# Exploring a Minibinder Interface with a HEAT Repeat Protein

The starting design is a 73-residue minibinder that lays two helices against its target, a HEAT repeat-containing protein from Rhodospirillales.

Target sequence: MNRADIAAALAAFDGKHKDVLESLAARLTPDARLVRQLCDLSGQEDGKLSAAATWLLKRFQEDGLTFSEKQSEALLDLLDHAAHGEAHWETRLHLLQMLPGLTLPESRKAALLRLFKSQGYLGDPNRFVRAWSYNALAALAARFTELRGEVARLLEAGQGDEAAAVRARLRNIVKQAPWARGG

Starting design: QRRRRRRRRSRREFEEFLKAEQEELRRLRRRLQNASGDEAEEILRRLLSNLPNFIELLEYFQYYYGFFFFFFV

Co-folded model of the target and the binder:
Amino acid sequence: MNRADIAAALAAFDGKHKDVLESLAARLTPDARLVRQLCDLSGQEDGKLSAAATWLLKRFQEDGLTFSEKQSEALLDLLDHAAHGEAHWETRLHLLQMLPGLTLPESRKAALLRLFKSQGYLGDPNRFVRAWSYNALAALAARFTELRGEVARLLEAGQGDEAAAVRARLRNIVKQAPWARGG
Amino acid sequence: QRRRRRRRRSRREFEEFLKAEQEELRRLRRRLQNASGDEAEEILRRLLSNLPNFIELLEYFQYYYGFFFFFFV
């Protein structure tokens, strides 16, 4: 299927029957061409289309797809681009959910930390996005151990989040990351 | 079996998140039933702040996972 066929299939998703997306995932083979096409769709201004495309990418990752370094770089570029306020919050959420399984190159360390600290993810108005931003930040510190002190402080500050569910998510994160416990 | 367990992890994490939001709404509702004056007004303010976010999360869950997580407030 080409990009237009994929876009048309995603546009037919009505938001009430997940089996449309599940059926599409079953028809598609997640090779490099498809991943590139879904990344292209994920960067478009149509928020419903980009959210569905990132959901499919996330679903393939959950099903066992390991993104290459090149594919990981493309997804990190999308995450950075989505931070500038035009992306649908669901697109931001799906990219954050994929991040722990990406190849995180050393050259991206400082920019990724800055992205979370300064670029709106930890301050996102959507509590799902905030919760998974903390989840992704913990993954960054798992990859780059020199960041653990600063990330632990950020996770601790997050315990003051207004949303009970964000605070609950943070407790789960700290439970699974011994280095994040205060002490 | 391992693939099925992986596919259910993100659904379970969403369900846990949604349950935490639902329980907060339930706690606020229970407190409101016996509250008056300034306390009742503060609880209402919190409900008005939390309810739209919870509805958005339910709509997300329906959109990507099919059926409603039952909402009881």
């Amino acid at each position: 299927m080409n990009r237009a066929d994929i876009a048309a299939a995603l546009a037919a998703f009505d938001g009430k029957h997940k089996d449309v997306l599940e059926s599409l995932a079953a028809r598609l083979t997640p090779d490099a061409r498809l991943v590139r096409q879904l990344c292209d769709l994920s960067g478009q201004e149509d928020g419903k289309l980009s959210a569905a495309a990132t959901w499919l990418l996330k679903r393939f990752q959950e099903d066992g797809l390991t993104f290459s370094e090149k594919q990981s770089e493309a997804l990190l570029d999308l995450l950075d681009h989505a931070a500038h306020g035009e992306a649908h919050w669901e697109t931001r959420l799906h990219l954050l959910q994929m991040l722990p399984g990406l190849t995180l190159p050393e050259s991206r360390k400082a920019a990724l930390l800055r992205l979370f600290k300064s670029q709106g993810y930890l301050g996102d108005p959507n509590r799902f996005v905030r919760a998974w931003s903390y989840n992704a930040l913990a993954a960054l510190a798992a990859r780059f151990t020199e960041l653990r002190g600063e990330v632990a402080r950020l996770l601790e500050a997050g315990q003051g989040d207004e949303a009970a569910a964000v605070r609950a998510r943070l407790r789960n994160i700290v439970k699974q990351a011994p280095w994040a416990r205060g002490g | 079996q391992r693939r099925r367990r992986r596919r259910r992890r993100s659904r379970r994490e969403f369900e846990e998140f949604l349950k935490a939001e639902q329980e907060e709404l339930r706690r606020l509702r229970r407190r409101l039933q016996n509250a008056s004056g300034d306390e009742a007004e503060e609880i209402l303010r919190r409900l008005l702040s939390n309810l739209p976010n919870f509805i958005e999360l339910l709509e997300y869950f329906q959109y990507y996972y099919g059926f409603f997580f039952f909402f009881f407030v």

The binder's first helix rests Phe14 and Phe17 against target Phe128, while binder Glu13 and Glu21 form salt bridges with target Arg169 and Arg127. The second helix sets binder Tyr60 and Tyr64 against target Glu90 and His94.

Every structure and binding outcome here is a computer prediction, not a measurement. Each design mutates the incumbent, the best binder so far. Mutations are always in the binder, and the residues they contact belong to the target.

## Design 1

Arginine 27 to alanine changes a first-helix residue with no steady contact. Tyrosine 65 to valine replaces a second-helix residue that hydrogen-bonds to Lys58. Is it correct that this design outperforms the incumbent in predicted binding?

Result: Incorrect; it is predicted to underperform, and the starting design stays. Alanine makes no steady contact, and valine only grazes Lys18. The lost hydrogen bond may matter, though the mutations are not separated.

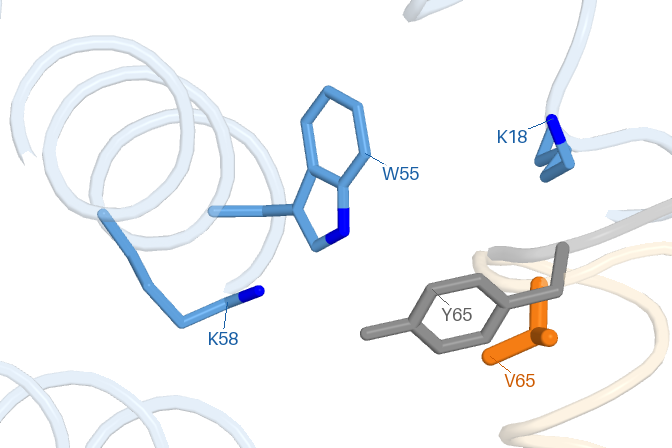
Tyrosine 65 to valine near Lys18, Trp55 and Lys58, with the old side chain gray, the new one orange and target residues blue. Throughout, dashed lines are the polar contacts of just the one model drawn; some don't hold up in repeat predictions, and the text doesn't count them.

## Design 2

On the second helix, glutamate 56 to glutamine alters a residue hydrogen-bonded to Trp89 and Asn126, and tyrosine 63 to isoleucine alters one lying against Phe13 and Gly15. Could these mutations cost the binder some grip?

Result: No, the predicted grip tightens, and both carry forward. Glutamine keeps the Asn126 bond and still touches Trp89, while isoleucine adds Lys16 to its contacts. Removing a negative charge near target Glu90 may help, as may the altered packing.

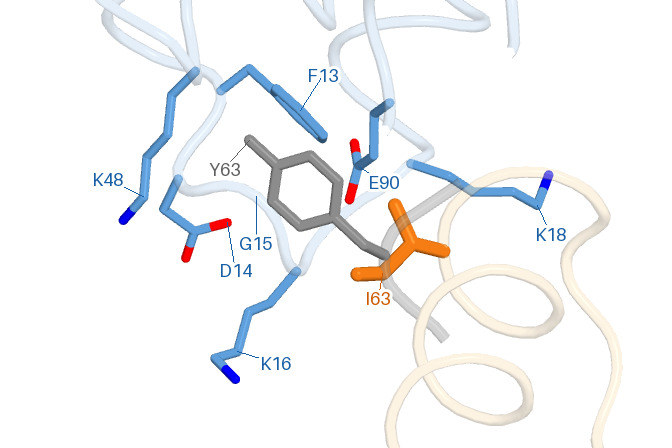
Tyrosine 63 to isoleucine beside target Phe13, Gly15 and Lys16.

## Design 3

Serine 10 to aspartate changes a first-helix residue hydrogen-bonded to Glu62. Tyrosine 60 to phenylalanine changes one that bonds to His94 amid Trp89, Glu90, Leu93 and Phe128. Does the design gain or lose predicted affinity?

Result: It loses a great deal, and no reliable pose emerges. Aspartate could repel Glu62, and phenylalanine lacks the hydroxyl for bonding to His94. Either might contribute.

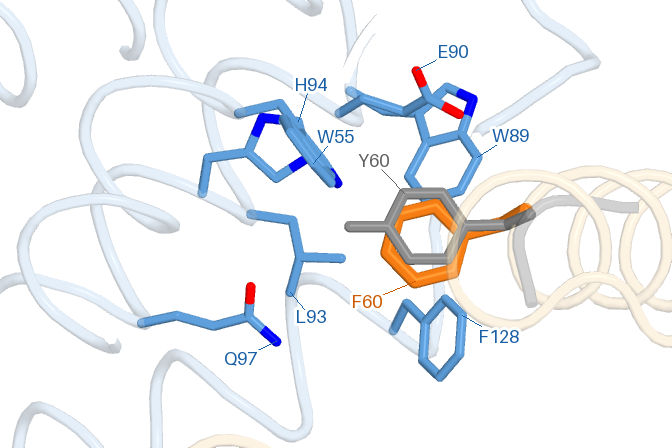
Tyrosine 60 to phenylalanine among target Trp89, Leu93 and His94.

## Design 4

Say we make glutamate 21 to aspartate and tyrosine 64 to histidine. The glutamate pairs with Arg127 and bonds to the Ala165 backbone; the tyrosine touches Leu21, Trp55 and His94 and bonds to Glu90. Gain, loss or no real change?

Result: A predicted loss, so Design 2 stays. Aspartate keeps the salt bridge but loses the backbone bond. Histidine bonds to Trp55 and Glu90 but leaves Leu21 and His94. Both replacements may be too short to keep every contact.

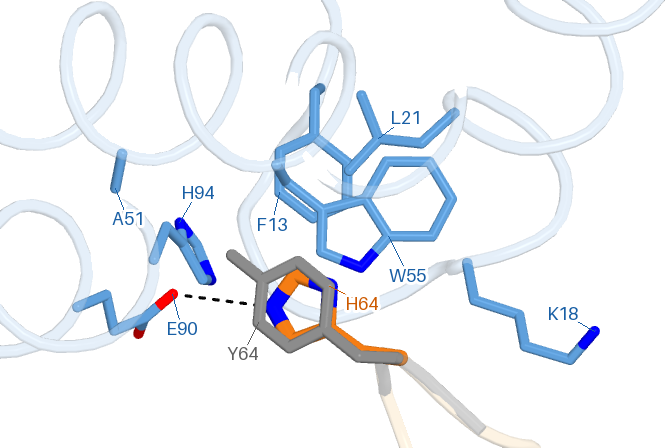
Tyrosine 64 to histidine near target Leu21, Trp55 and Glu90.

## Design 5

Glutamine 56 to tryptophan enlarges the residue touching Trp89 and Asn126. Tyrosine 64 to glutamine removes the ring beside Trp55. Is this an improvement or a regression in predicted binding?

Result: A large regression, with no trustworthy placement on the target. The bulky tryptophan may crowd its neighbours, but the two effects cannot be separated here.

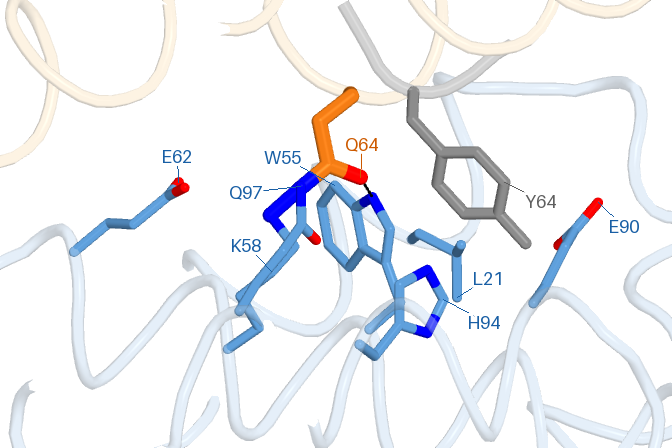
Tyrosine 64 to glutamine near target Trp55, Lys58 and Glu90.

## Design 6

Arginine 6 to lysine changes a first-helix residue that only brushes Glu62. Tyrosine 64 to valine shortens the side chain reaching Trp55 and Glu90. Is it correct that this design beats the incumbent?

Result: Incorrect; predicted binding is far weaker and the pose is uncertain. Valine is the likelier cause, since it offers neither tyrosine's reach nor a side-chain hydrogen bond.

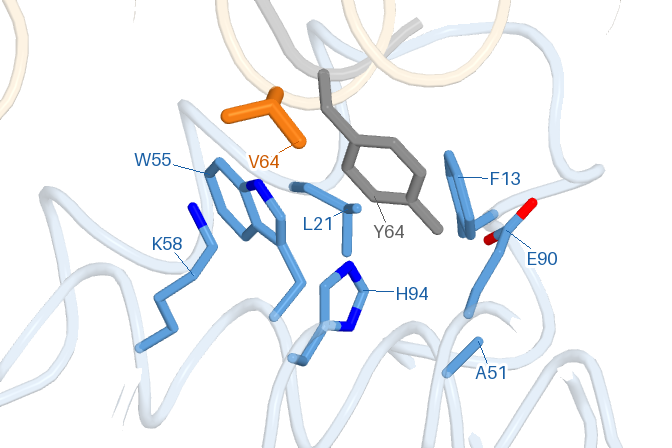
Tyrosine 64 to valine, overlaid on the earlier pose near target Trp55 and Glu90.

## Design 7

Glutamate 13 to leucine and glutamate 21 to glutamine neutralize the first-helix partners of Arg169 and Arg127, respectively. Could this weaken the binder's hold?

Result: Yes, the predicted hold loosens sharply, and no dependable pose remains. Neither replacement can form a salt bridge, and losing both at once may be too costly.

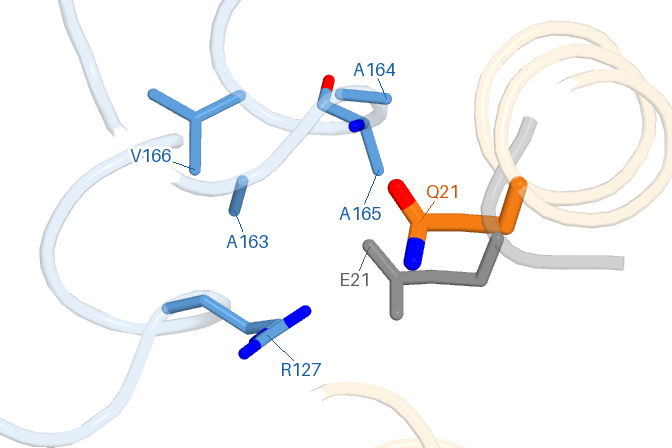
Glutamate 21 to glutamine, overlaid on the earlier pose near target Arg127 and Ala165.

## Design 8

Arginine 7 to lysine alters a first-helix residue paired with Asp63 and close to the like-charged Arg59. Tyrosine 60 to phenylalanine alters the partner of His94. Does predicted affinity rise or fall?

Result: It falls steeply, again without a reliable pose. Lysine preserves the charge, so suspicion rests on the missing hydroxyl, a change shared with Design 3.

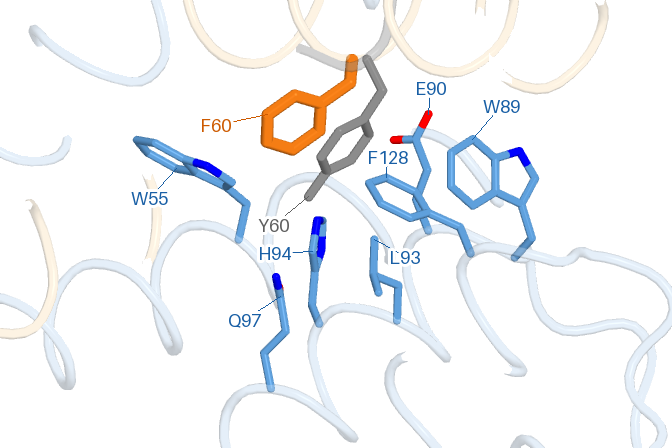
Tyrosine 60 to phenylalanine, overlaid on the earlier pose near target Trp89 and His94.

## Design 9

Say we combine phenylalanine 17 to methionine, asparagine 34 to lysine and isoleucine 63 to arginine. The phenylalanine lies against Arg127, Phe128, Ala131, Trp132, Ala165 and Val166. The asparagine has no steady partner, and the isoleucine touches Phe13, Gly15 and Lys16. Gain, loss or no real change?

Result: A predicted gain, and all three carry forward. Methionine packs against Trp132 and Ala165, while lysine stays out of contact. Arginine forms a salt bridge with Glu90 and hydrogen bonds to the backbone at Gly15 and Lys18. These polar links may explain the gain, although no mutation is tested alone.

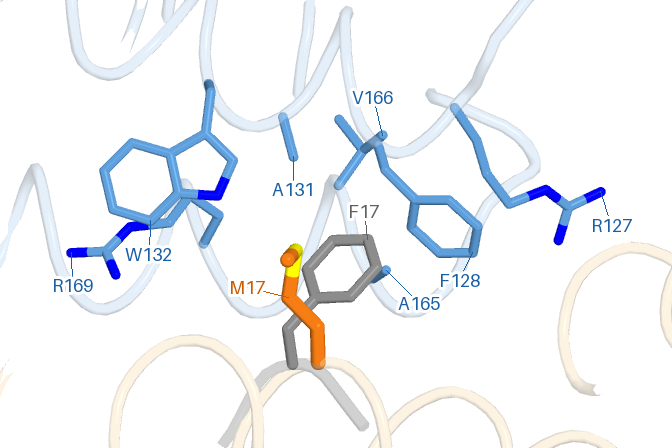
Phenylalanine 17 to methionine near target Phe128, Trp132 and Ala165.

## Design 10

Glutamate 13 to isoleucine replaces a residue that touches Trp132 and pairs with Arg169. Serine 49 to aspartate changes a second-helix residue that skims Arg127. Improvement or regression?

Result: A predicted improvement, making this the incumbent. Isoleucine packs against Trp132 and Arg169, while aspartate still only skims Arg127. Binder Glu16 gains packing and a backbone hydrogen bond with Arg169. Plausibly, position 13 can be hydrophobic while a neighbour serves the arginine's polar needs.

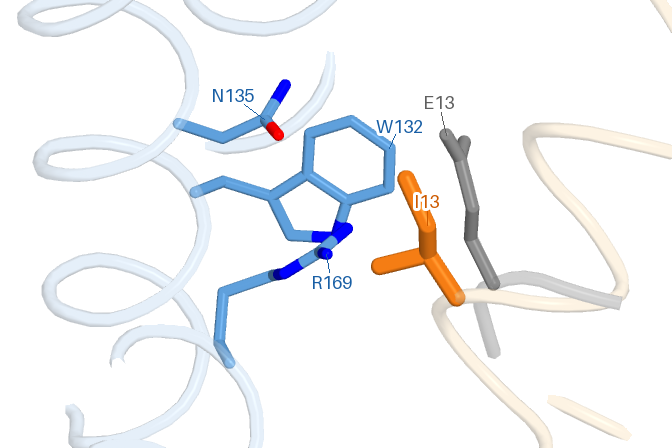
Glutamate 13 to isoleucine beside target Trp132 and Arg169.

## Design 11

Glutamate 16 to arginine changes a residue that pairs with Arg169 and bonds to Asn172. Asparagine 50 to serine changes one bonded to Arg127, and glutamine 56 to arginine one bonded to Asn126. Is it correct that this design outperforms the incumbent?

Result: Incorrect; it is predicted to bind less well. Positions 16 and 50 lose steady contact, and position 56 keeps only its packing against Trp89. Lost hydrogen bonds and added positive charge near target arginines probably both contribute.

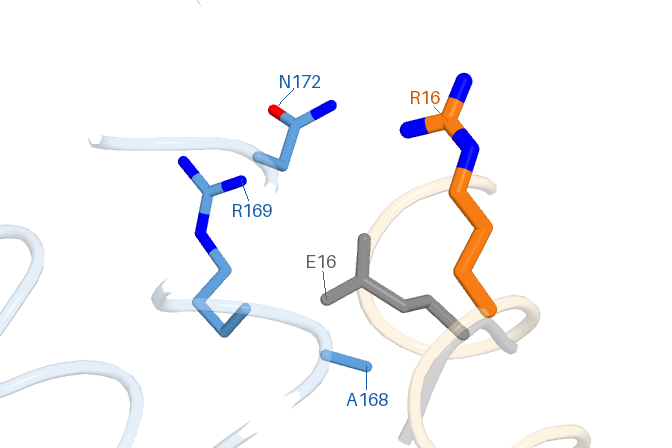
Glutamate 16 to arginine near target Ala168, Arg169 and Asn172.

## Design 12

Arginine 4 to threonine changes a first-helix residue without steady contacts. Tyrosine 64 to glutamine replaces the ring that touches Leu21, Trp55 and His94 and bonds to Glu90. Could this cost some grip?

Result: No, the predicted grip stays about the same, and Design 10 remains the incumbent. Threonine makes no steady contact, while glutamine hydrogen-bonds to Trp55 and Lys58, perhaps offsetting the lost ring. Its different fate in Design 5 may reflect the accompanying tryptophan or the earlier background.

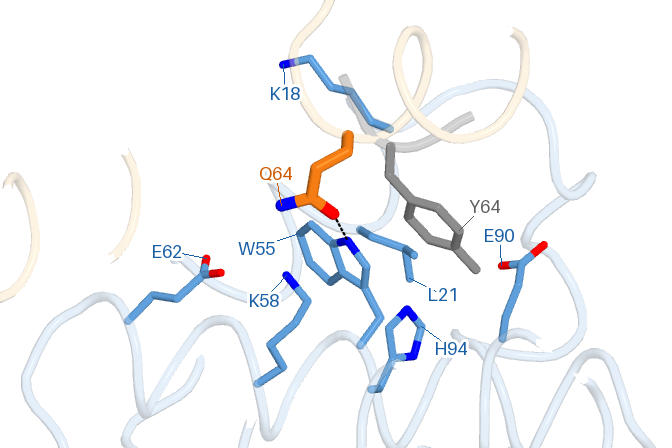
Tyrosine 64 to glutamine beside target Trp55 and Lys58.

## Design 13

Glutamate 16 to arginine, tyrosine 60 to phenylalanine and tyrosine 64 to phenylalanine change residues that hydrogen-bond to Arg169, His94 and Glu90, respectively. Does the design gain or lose predicted affinity?

Result: It loses affinity and is set aside. The arginine finds no steady partner. Both rings still pack against the target, but their hydrogen bonds disappear, suggesting that packing does not make up for the lost polar contacts.

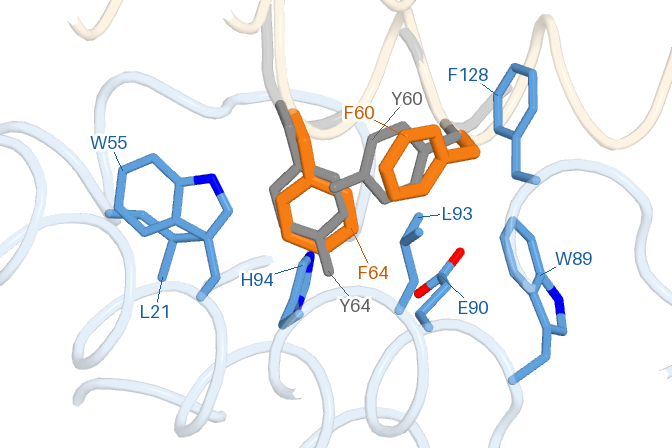
Tyrosines 60 and 64 to phenylalanine near target Trp55, Trp89, Glu90 and His94.

## Design 14

Say we make tyrosine 60 to tryptophan, at the residue bonded to His94, and glycine 66 to alanine, at a loop residue brushing Lys18. Gain, loss or no real change?

Result: A large predicted loss. Alanine still brushes Lys18, while tryptophan bonds to Glu90 instead of His94. The pose shifts, and binder Phe14 leaves Leu93 and Gln97. The larger ring may displace the binder, though alanine could also constrain the loop.

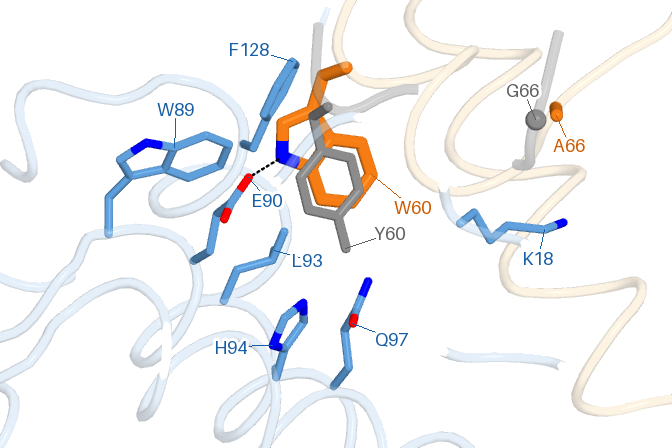
Tyrosine 60 to tryptophan and glycine 66 to alanine near target Lys18, Glu90 and His94.

## Design 15

Glutamate 21 to tyrosine replaces the residue linking Arg127 with the backbone of Ala164 and Ala165. Aspartate 49 to isoleucine replaces one at the fringe of Arg127. Improvement or regression?

Result: A large predicted regression. Tyrosine packs against Phe128 and Ala165 but makes none of glutamate's polar links, and isoleucine has no steady contact. Removing two acids near Arg127 is the likely cost.

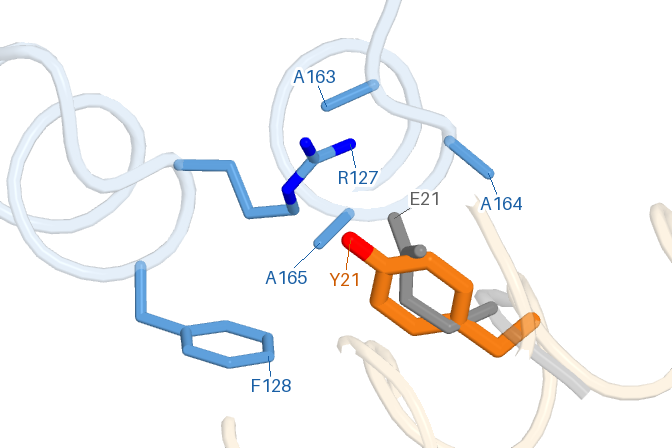
Glutamate 21 to tyrosine near target Arg127, Phe128 and Ala165.

## Design 16

Glutamate 21 to lysine reverses the charge paired with Arg127. Leucine 57 to phenylalanine enlarges a second-helix residue resting on Phe128. Is it correct that this design surpasses the incumbent?

Result: Incorrect; it is predicted to bind far less well. Phenylalanine keeps the Phe128 contact, but lysine has no steady partner, probably because it is repelled by Arg127 and cannot accept backbone hydrogen bonds.

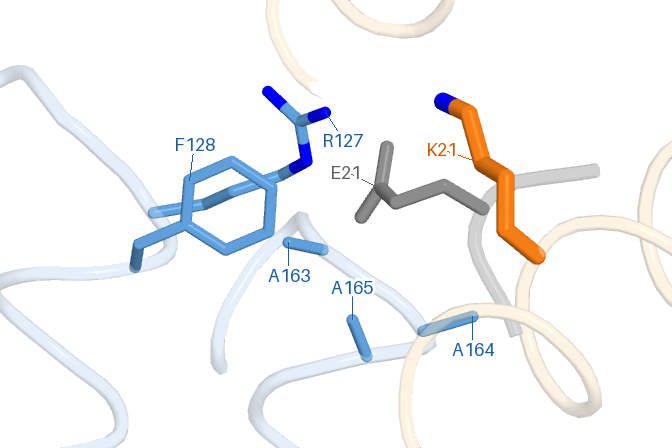
Glutamate 21 to lysine near target Arg127, Ala164 and Ala165.

## Design 17

Glutamate 16 to aspartate shortens the partner of Arg169 and Asn172. Glutamate 21 to arginine changes the partner of Arg127. Could these mutations loosen the grip?

Result: Yes, the predicted grip weakens greatly, with no credible pose. Like charges facing each other at Arg127 are a likely cause, and aspartate may also fall short of its partners.

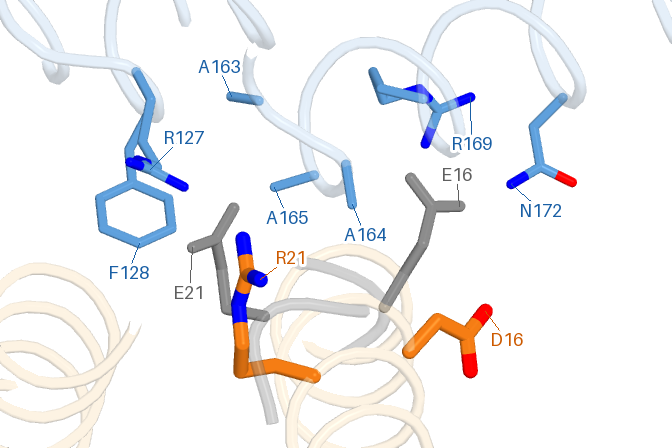
Glutamate 21 to arginine and glutamate 16 to aspartate near target Arg127, Arg169 and Asn172.

## Design 18

Phenylalanine 14 to tyrosine adds a hydroxyl to the ring against Leu93, Gln97 and Trp132. Asparagine 53 to leucine changes a second-helix residue touching Arg127 and Phe128. Does predicted affinity rise or fall?

Result: It falls, and the incumbent stays. Tyrosine gains hydrogen bonds to Gln97 and Trp132, while leucine and binder Glu21 lose contact with Phe128. These mixed changes do not clearly explain the outcome.

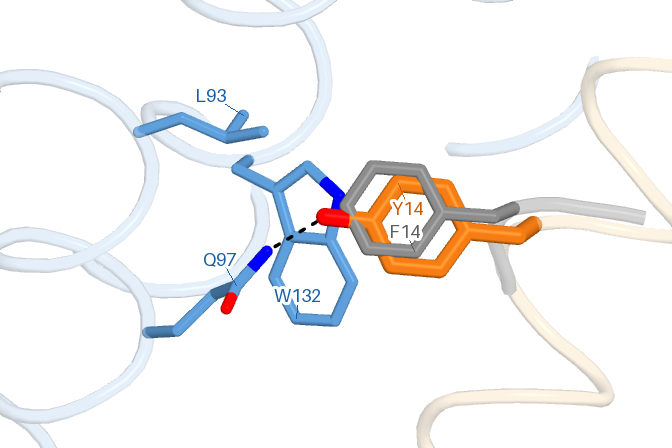
Phenylalanine 14 to tyrosine among target Leu93, Gln97 and Trp132.

## What this target wants from a binder

Design 10, which accumulates the mutations of Designs 2, 9 and 10, is the best overall. It is predicted to bind far better than the start, with a confidently modelled interface.

Final design: QRRRRRRRRSRRIFEEMLKAEQEELRRLRRRLQKASGDEAEEILRRLLDNLPNFIQLLEYFQRYYGFFFFFFV

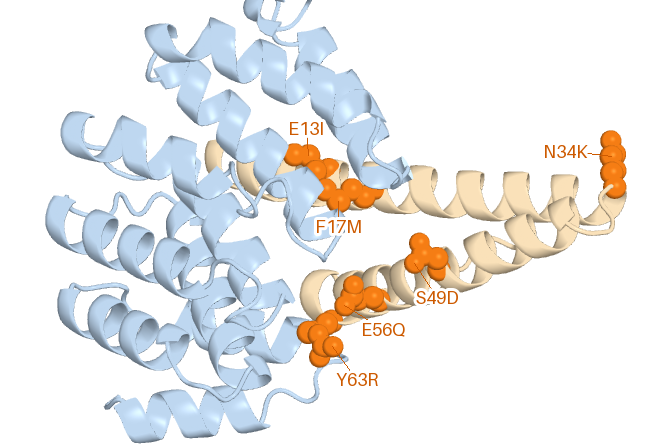
The final complex, with the target pale blue, the binder pale orange and side chains that differ from the start as orange spheres.

On the first helix, the predictions favor glutamate at binder positions 21 and 16, where it pairs with target Arg127 and Arg169 and also reaches the target backbone. Between these anchors and around target Trp132, they favor the hydrophobic binder residues Ile13, Phe14 and Met17.

On the second helix, they favor binder Tyr60, whose size and hydroxyl suit target His94, and Arg63, which pairs with target Glu90. Binder Asn50 and Gln56 supply hydrogen bonds to target Arg127 and Asn126. Position 64 appears to suit a long side chain that hydrogen-bonds: tyrosine, or glutamine in the improved background.

Because mutations always come in groups, individual effects remain inferences. Still, the predictions argue against positive charge at binder positions 16 and 21, any tested replacement for Glu21 or Tyr60, tryptophan at 56, and histidine or valine at 64.